# Swapping residues in an antibody Fv against signal peptidase I

The target is signal peptidase I from Alphaproteobacteria (residues unprefixed): MGTNALFYFGNAAVDQLRNTGWFVGQFVPAELGLRHQTDVELKWGLHKDGEKRSRPLANGNATTISVLIRGGALRVTFDVGGTPQVVTLRKEGDYVVFGPDVVHFWEADGEPIVLSVRFPSVEVERPRLPAGG

Starting Fv (H: heavy, L: light, each numbered sequentially): VH: DVQLQESGPSLVKPSQTLSLTCSVTGDSITGDYWSWIRKFPGNRLEYMGYVFRYGFTDYNPSLKSRISITRDTSKNQYYLDLNSVTTEDTATYYCANLDRGYWGQGTLVTVSA VL: DIVLTQSPATLSVTPGNSVSLSCRASQSVDREFHWYQQKSHESPRLLIKYISTRASGIPSRFRGRGRGTRFRLSINSVETEDFGMYFCQQGFSDPQTFGGGTKLEIK

A model of the two together, with the target as the first chain:
Amino acid sequence: MGTNALFYFGNAAVDQLRNTGWFVGQFVPAELGLRHQTDVELKWGLHKDGEKRSRPLANGNATTISVLIRGGALRVTFDVGGTPQVVTLRKEGDYVVFGPDVVHFWEADGEPIVLSVRFPSVEVERPRLPAGG
Amino acid sequence: DVQLQESGPSLVKPSQTLSLTCSVTGDSITGDYWSWIRKFPGNRLEYMGYVFRYGFTDYNPSLKSRISITRDTSKNQYYLDLNSVTTEDTATYYCANLDRGYWGQGTLVTVSA
Amino acid sequence: DIVLTQSPATLSVTPGNSVSLSCRASQSVDREFHWYQQKSHESPRLLIKYISTRASGIPSRFRGRGRGTRFRLSINSVETEDFGMYFCQQGFSDPQTFGGGTKLEIK
Repeated sequence: MGTNALFYFGNAAVDQLRNTGWFVGQFVPAELGLRHQTDVELKWGLHKDGEKRSRPLANGNATTISVLIRGGALRVTFDVGGTPQVVTLRKEGDYVVFGPDVVHFWEADGEPIVLSVRFPSVEVERPRLPAGG
Repeated sequence: DVQLQESGPSLVKPSQTLSLTCSVTGDSITGDYWSWIRKFPGNRLEYMGYVFRYGFTDYNPSLKSRISITRDTSKNQYYLDLNSVTTEDTATYYCANLDRGYWGQGTLVTVSA
Repeated sequence: DIVLTQSPATLSVTPGNSVSLSCRASQSVDREFHWYQQKSHESPRLLIKYISTRASGIPSRFRGRGRGTRFRLSINSVETEDFGMYFCQQGFSDPQTFGGGTKLEIK
């Protein structure tokens, strides 16, 4: 893969292994140039069948977009004022957009590949829970 | 100051239900994750599960058929029930809020005839 | 389940020397990797959260690092109060899991 000051060419699946799933964002070392970004972060999510997020959390101050690239399905459950709302990404190209402080979790059926985009890209901060309900 | 305190029997007979209470002071339990963790002889830690807002729960699959975690927000307490215990359930049991780093002092429960 | 393999099981050190503890995850844990300390007769204490962020009140001699599935906890200039058990923990994939621990003891 080549790099120069004007562009970078790589592969998300290969690069994500080196960066804990994230291939663009502030988590990427600044010396790697254009992949280091504070405005956005991107994750190439390779999921195993039955994989489940350990607990619902919110993504802090970030807006999140998750896109099903191919493979099985991803079920995303949102906590909307104590009422669960389920969105299933099943068809290639299905996506969901959700804002800051939205508590959610996901479960994988089959082995979906999911591209997740979050903005802004925040420093190593754990997701926070909104004030109680 | 947030404090967590485990209470319950220190001795339980095989096949019975182990029941523990976690009393929380200094914070409300309504809006957060409240967990049970146990430490076996030999220093192995096992995450057991949590209760969350609105009474939502999730459990370690290894315990799913035997475990129940419930809460009473009016008493600011949450509970562990572990059914059909064996001597292999002998451990120190902790209540905890892992996200905030709060742990109870732990209570040793021995399962013995 | 994600298996966290800690090494070594026991690490003997003279106070004032520096040490490094290892933990390897069987698969990606994203950024949700944490270190706990447990001294005799005490509850576990959160040391490092999210790979490298020290928890409140943790001295700067404790440092975490890692990438992918390989993680390390470094303790510079070990003090007598640092002896005890150290556990790694992942909070990403259900169920949450802990490593088997490393005992840090006086040489």

All structures and binding outcomes here are computed predictions, with no experiments behind them.

## Step 1: H:Y33→F

I'd call H:Y33→F a predicted loser for binding. This CDR-H1 tyrosine rests against R55, P56 and L129 and hydrogen-bonds to the P56 backbone. With phenylalanine, the Fv cannot be placed reliably. Only the hydroxyl is missing, so that bond probably matters. The starting Fv remains the working design.

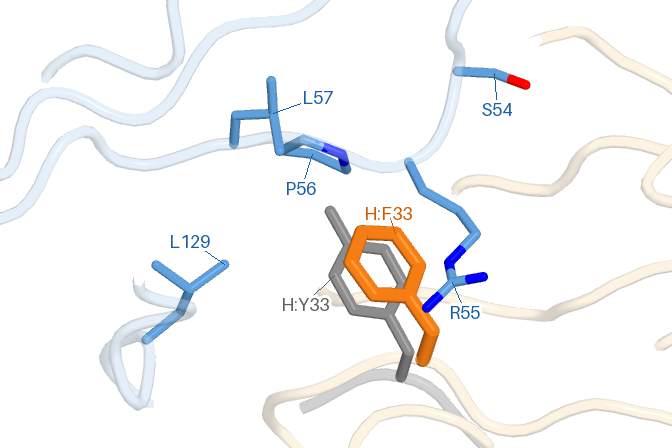
H:Y33→F near R55, P56 and L129, with the old side chain gray, the new one orange and target residues blue. In every panel, a dashed line is a polar contact in that particular model; the text counts only contacts that most of the models share.

## Step 2: H:R53→W and L:S93→H

Computationally, the binder carrying H:R53→W and L:S93→H binds far less favorably than the working design. H:R53 in CDR-H2 forms a salt bridge with D79, while L:S93 in CDR-L3 only grazes E51, K52 and S54. The variant has no trustworthy pose, and this step alone cannot divide the blame. Neither swap is kept.

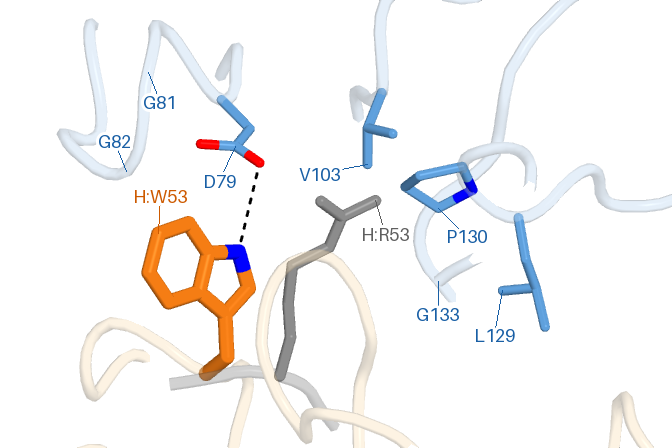
H:R53→W beside the target's D79, V103 and L129.

## Step 3: L:Y50→K

Given L:Y50→K, the model expects greatly diminished binding. The CDR-L2 tyrosine lies against R126, and the lysine version finds no convincing placement. Trading a ring for a positive charge beside an arginine is a plausible cause. Tyrosine stays.

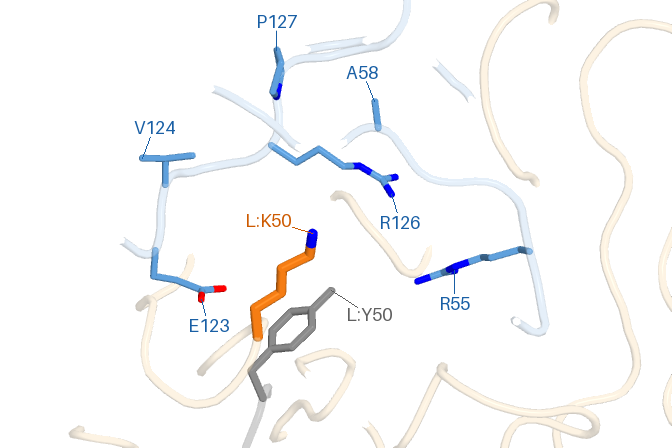
L:Y50→K with the target's V124, R126 and P127.

## Step 4: H:R53→W

For H:R53→W alone, the predicted binding outlook is strongly negative. Tryptophan cannot replace arginine's charge pairing with D79, which may be why the pose is again uncertain. This swap could account for step 2 by itself, leaving the effect of L:S93→H unknown. Arginine is retained.

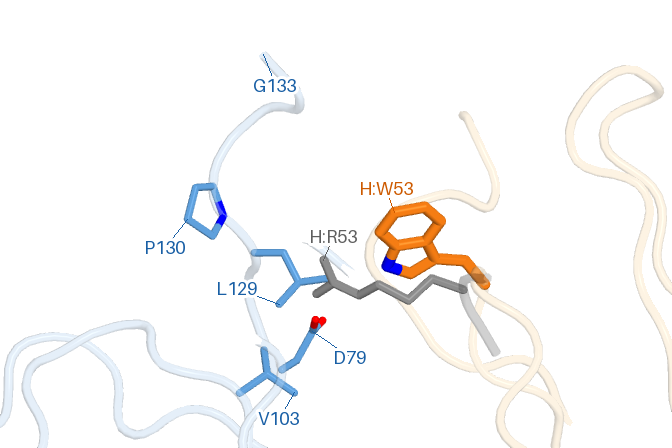
H:R53→W near the target's D79, L129 and P130.

## Step 5: H:Y50→R

H:Y50→R sharply weakens predicted binding and is dropped. This CDR-H2 tyrosine sits against R55, and its replacement leaves no dependable pose. Aromatic rings are good partners for arginine's flat, charged end, whereas a second arginine risks repulsion.

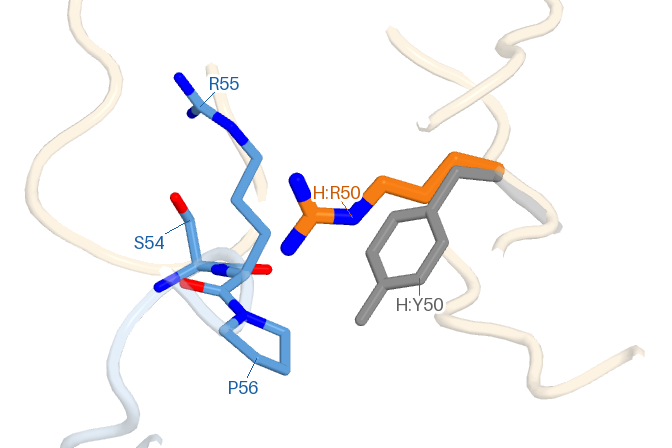
H:Y50→R laid onto the working design's pose, beside S54, R55 and P56.

## Step 6: H:D99→Y

Against this target, H:D99→Y is modelled as highly unfavorable. The CDR-H3 aspartate forms a salt bridge with R55, and the tyrosine variant cannot be positioned with confidence. Taken with step 5, this suggests R55 wants both a ring and an acid, each in its own place. Aspartate stays.

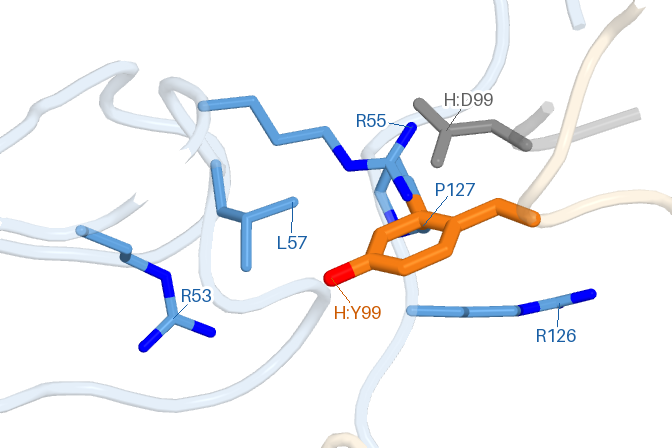
H:D99→Y among the target's R53, R55 and L57.

## Step 7: H:Y54→R and L:T53→Y

I'd call H:Y54→R with L:T53→Y a big predicted winner. In CDR-H2, arginine keeps the tyrosine's packing with G82 but gives up the hydrogen bond to that backbone and the G133 contact. In CDR-L2, a threonine that just brushes V124 becomes a tyrosine resting on E123.

Elsewhere, H:D58 trades its K52 salt bridge for a hydrogen bond to S54, L:D30 settles against K43, and L:R31 against W22. The target's R53 loses its salt bridge with L:E32 and its hydrogen bond with the L:F92 backbone. Broader light-chain packing may help, but neither swap can be credited separately. Both enter the working design.

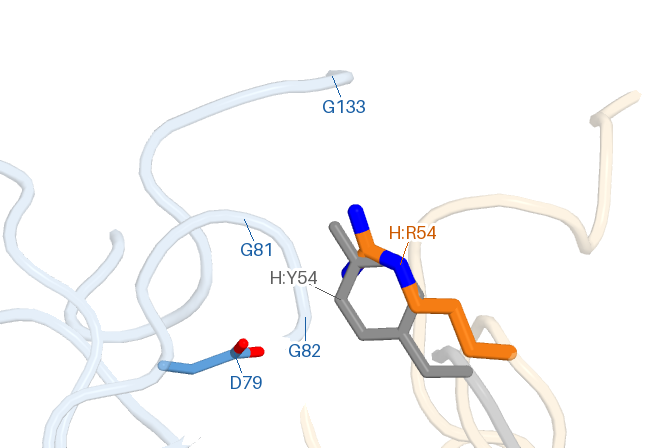
H:Y54→R near the target's G81, G82 and G133.

## Step 8: L:G91→S

Computationally, the binder carrying L:G91→S binds more favorably than the working design. In this pose, the CDR-L3 glycine only skims R55, while serine lightly touches both R53 and R55. L:R31 also gains a hydrogen bond to T20. These small changes don't really explain the gain, but serine carries forward.

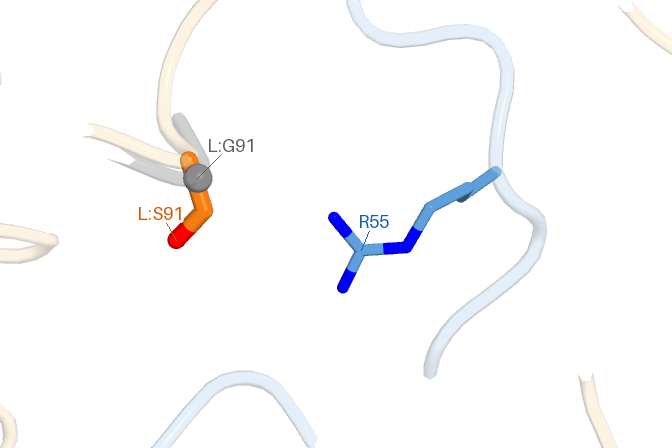
L:G91→S next to the target's R55.

## Step 9: H:Y50→S

Given H:Y50→S, the model expects much weaker binding. The tyrosine now hydrogen-bonds to the S54 backbone as well as lying against R55. Serine yields no reliable pose and is discarded. Since a small neutral residue fails as arginine does, losing the tyrosine is a likelier shared cause than repulsion.

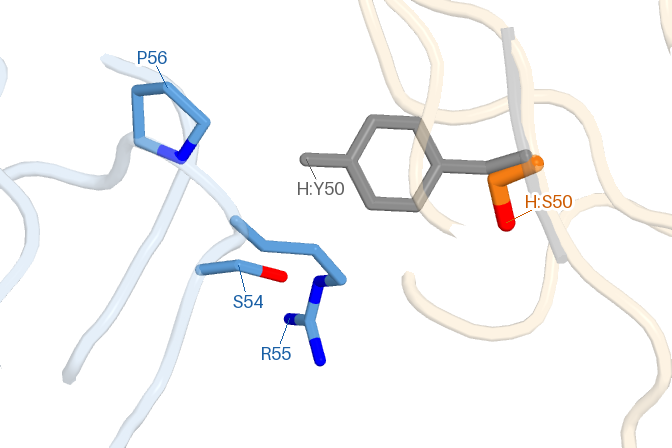
H:Y50→S overlaid on the working design's pose, with S54, R55 and P56.

## Step 10: H:F52→W

For H:F52→W, the predicted binding outlook is positive. The larger CDR-H2 ring keeps P56 and L129 and also reaches V103, plausibly covering this hydrophobic patch more fully. The gain comes despite H:D32 losing contact with L129 and L:R31 losing its bond to T20. Tryptophan joins the working design.

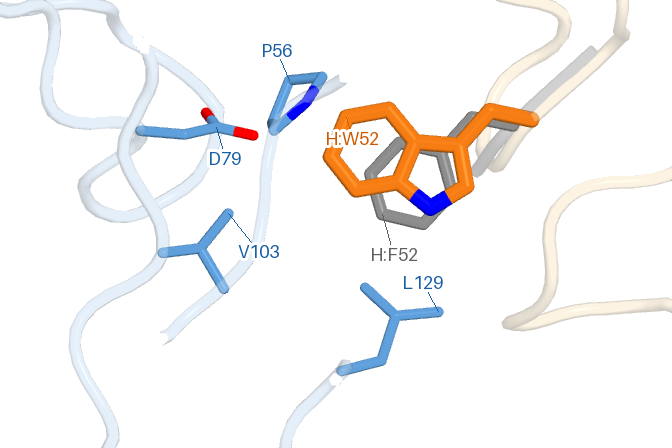
H:F52→W with the target's P56, V103 and L129.

## Step 11: L:Y50→F

L:Y50→F greatly weakens predicted binding. In the working design, the tyrosine now lies against E125 and P127, whereas phenylalanine meets V124 instead. The L:K49 salt bridge to E125 and the L:Q27 hydrogen bond to E51 disappear, and CDR-L3 rearranges its contacts along K52, R53 and S54. The hydroxyl may help position the ring, though it has no identified hydrogen-bond partner on the target. Tyrosine is kept.

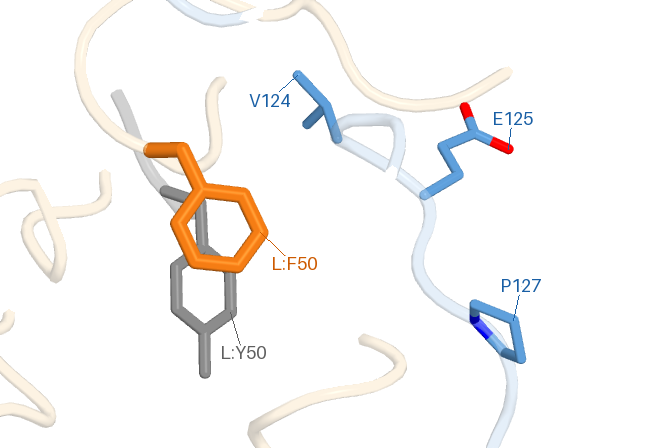
L:Y50→F beside the target's V124, E125 and P127.

## Step 12: L:Y50→W

L:Y50→W is computed to be highly unfavorable against this target. Tryptophan contacts V124 and E125 but misses P127. L:K49 again loses its salt bridge, and L:R67 comes away from R18. Being aromatic is apparently not enough here, and the working design stands.

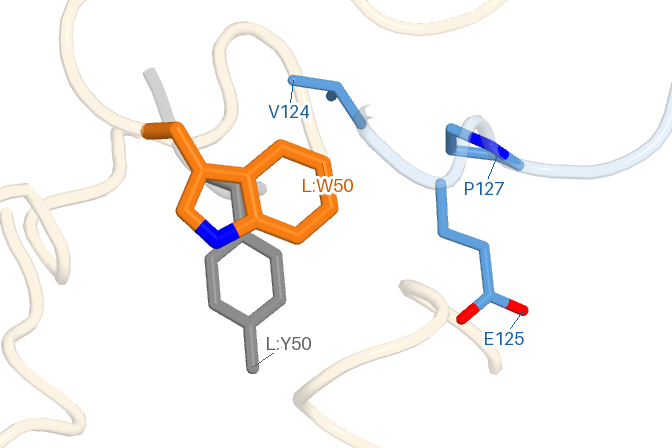
L:Y50→W with the target's V124, E125 and P127.

## Step 13: L:Y50→K

I'd call L:Y50→K a predicted loser on this newer background too. Lysine gives up the packing with E125 and P127 and puts its positive charge near R126. L:F92 gains contact with R53, while H:Y33 loses L129. All three replacements lack the P127 contact, suggesting that tyrosine's particular fit matters, and it stays.

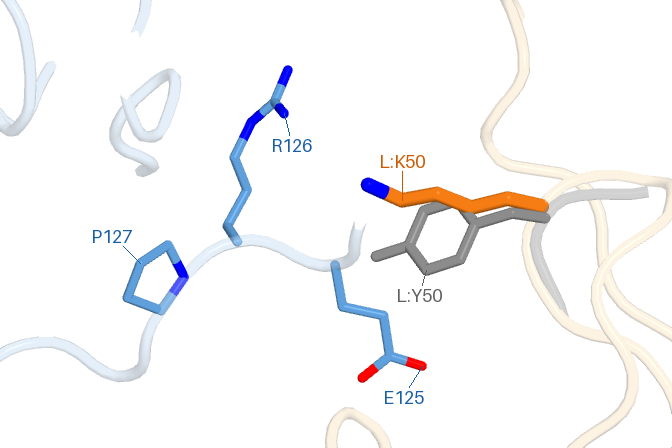
L:Y50→K near the target's E125, R126 and P127.

## Step 14: H:R53→N and L:E32→W

Computationally, the binder carrying H:R53→N and L:E32→W binds far worse than the working design. H:R53 pairs with D79, while L:E32 in CDR-L1 pairs with the target's R53 and touches P127. Neither replacement can form a salt bridge, which may explain the lack of a credible pose. Their separate effects are unknown, and both are dropped.

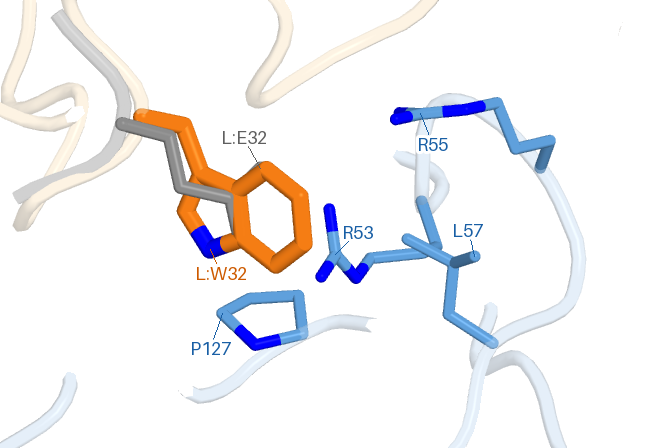
L:E32→W laid onto the working design's pose, near the target's R53, R55 and P127.

## Step 15: H:G31→L

Given H:G31→L, the model expects greatly diminished binding. Either residue only grazes L129 from this CDR-H1 position, although H:Y33 loses its packing with L129 after the swap. The contacts hardly explain so large a drop. Perhaps the loop needs glycine's backbone freedom, and the swap is not kept.

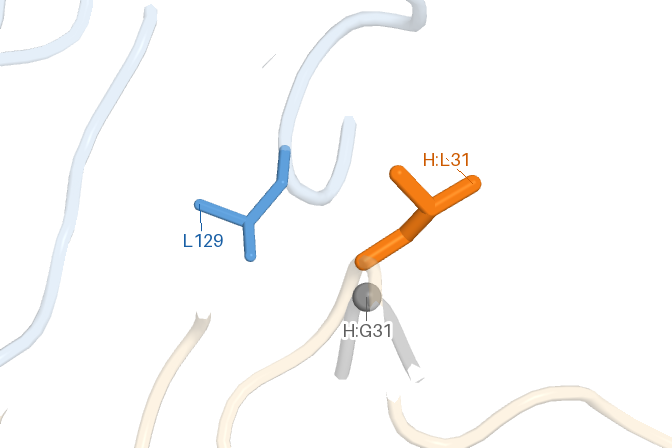
H:G31→L beside the target's L129.

## What this target wants

The best design carries H:F52→W, H:Y54→R, L:T53→Y and L:G91→S, and is predicted to bind far better than the start.

Final sequence: VH: DVQLQESGPSLVKPSQTLSLTCSVTGDSITGDYWSWIRKFPGNRLEYMGYVWRRGFTDYNPSLKSRISITRDTSKNQYYLDLNSVTTEDTATYYCANLDRGYWGQGTLVTVSA VL: DIVLTQSPATLSVTPGNSVSLSCRASQSVDREFHWYQQKSHESPRLLIKYISYRASGIPSRFRGRGRGTRFRLSINSVETEDFGMYFCQQSFSDPQTFGGGTKLEIK

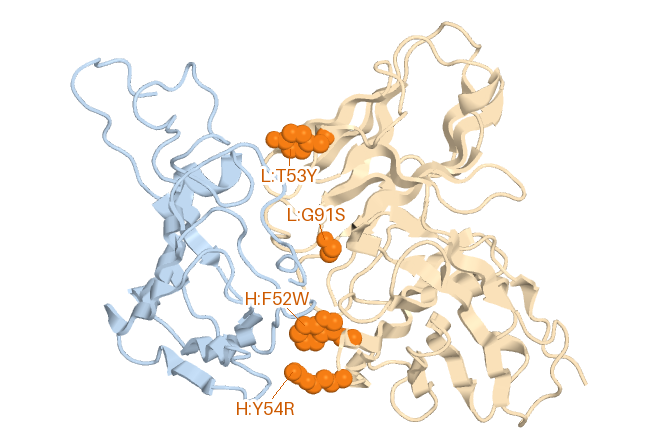
The final complex, with the target pale blue, the binder pale orange and side chains that differ from the start as orange spheres.

The predictions favor a binder that surrounds the target loop from K52 to P56. That means acids at H:D99 for R55, L:E32 for R53, and H:D58 and L:D94 for K52, plus tyrosines at H:Y33 and H:Y50. CDR-L3 adds backbone hydrogen bonds, with L:S91 preferred over glycine.

Around that loop, they favor a large aromatic at H:W52 over P56, V103 and L129, a positive H:R53 facing D79, and specifically tyrosine at L:Y50 against E125 and P127. H:R54 and L:Y53 are supported only as a pair. L:D30 and L:R31 extend the modelled interface over W22, F27 and K43, though neither is tested by a swap.

The predictions argue against removing the salt bridges to R55 and D79, replacing H:Y33, H:Y50 or L:Y50, and putting leucine's bulk at H:G31. At H:Y33 and L:Y50, even losing the hydroxyl is expected to cost binding.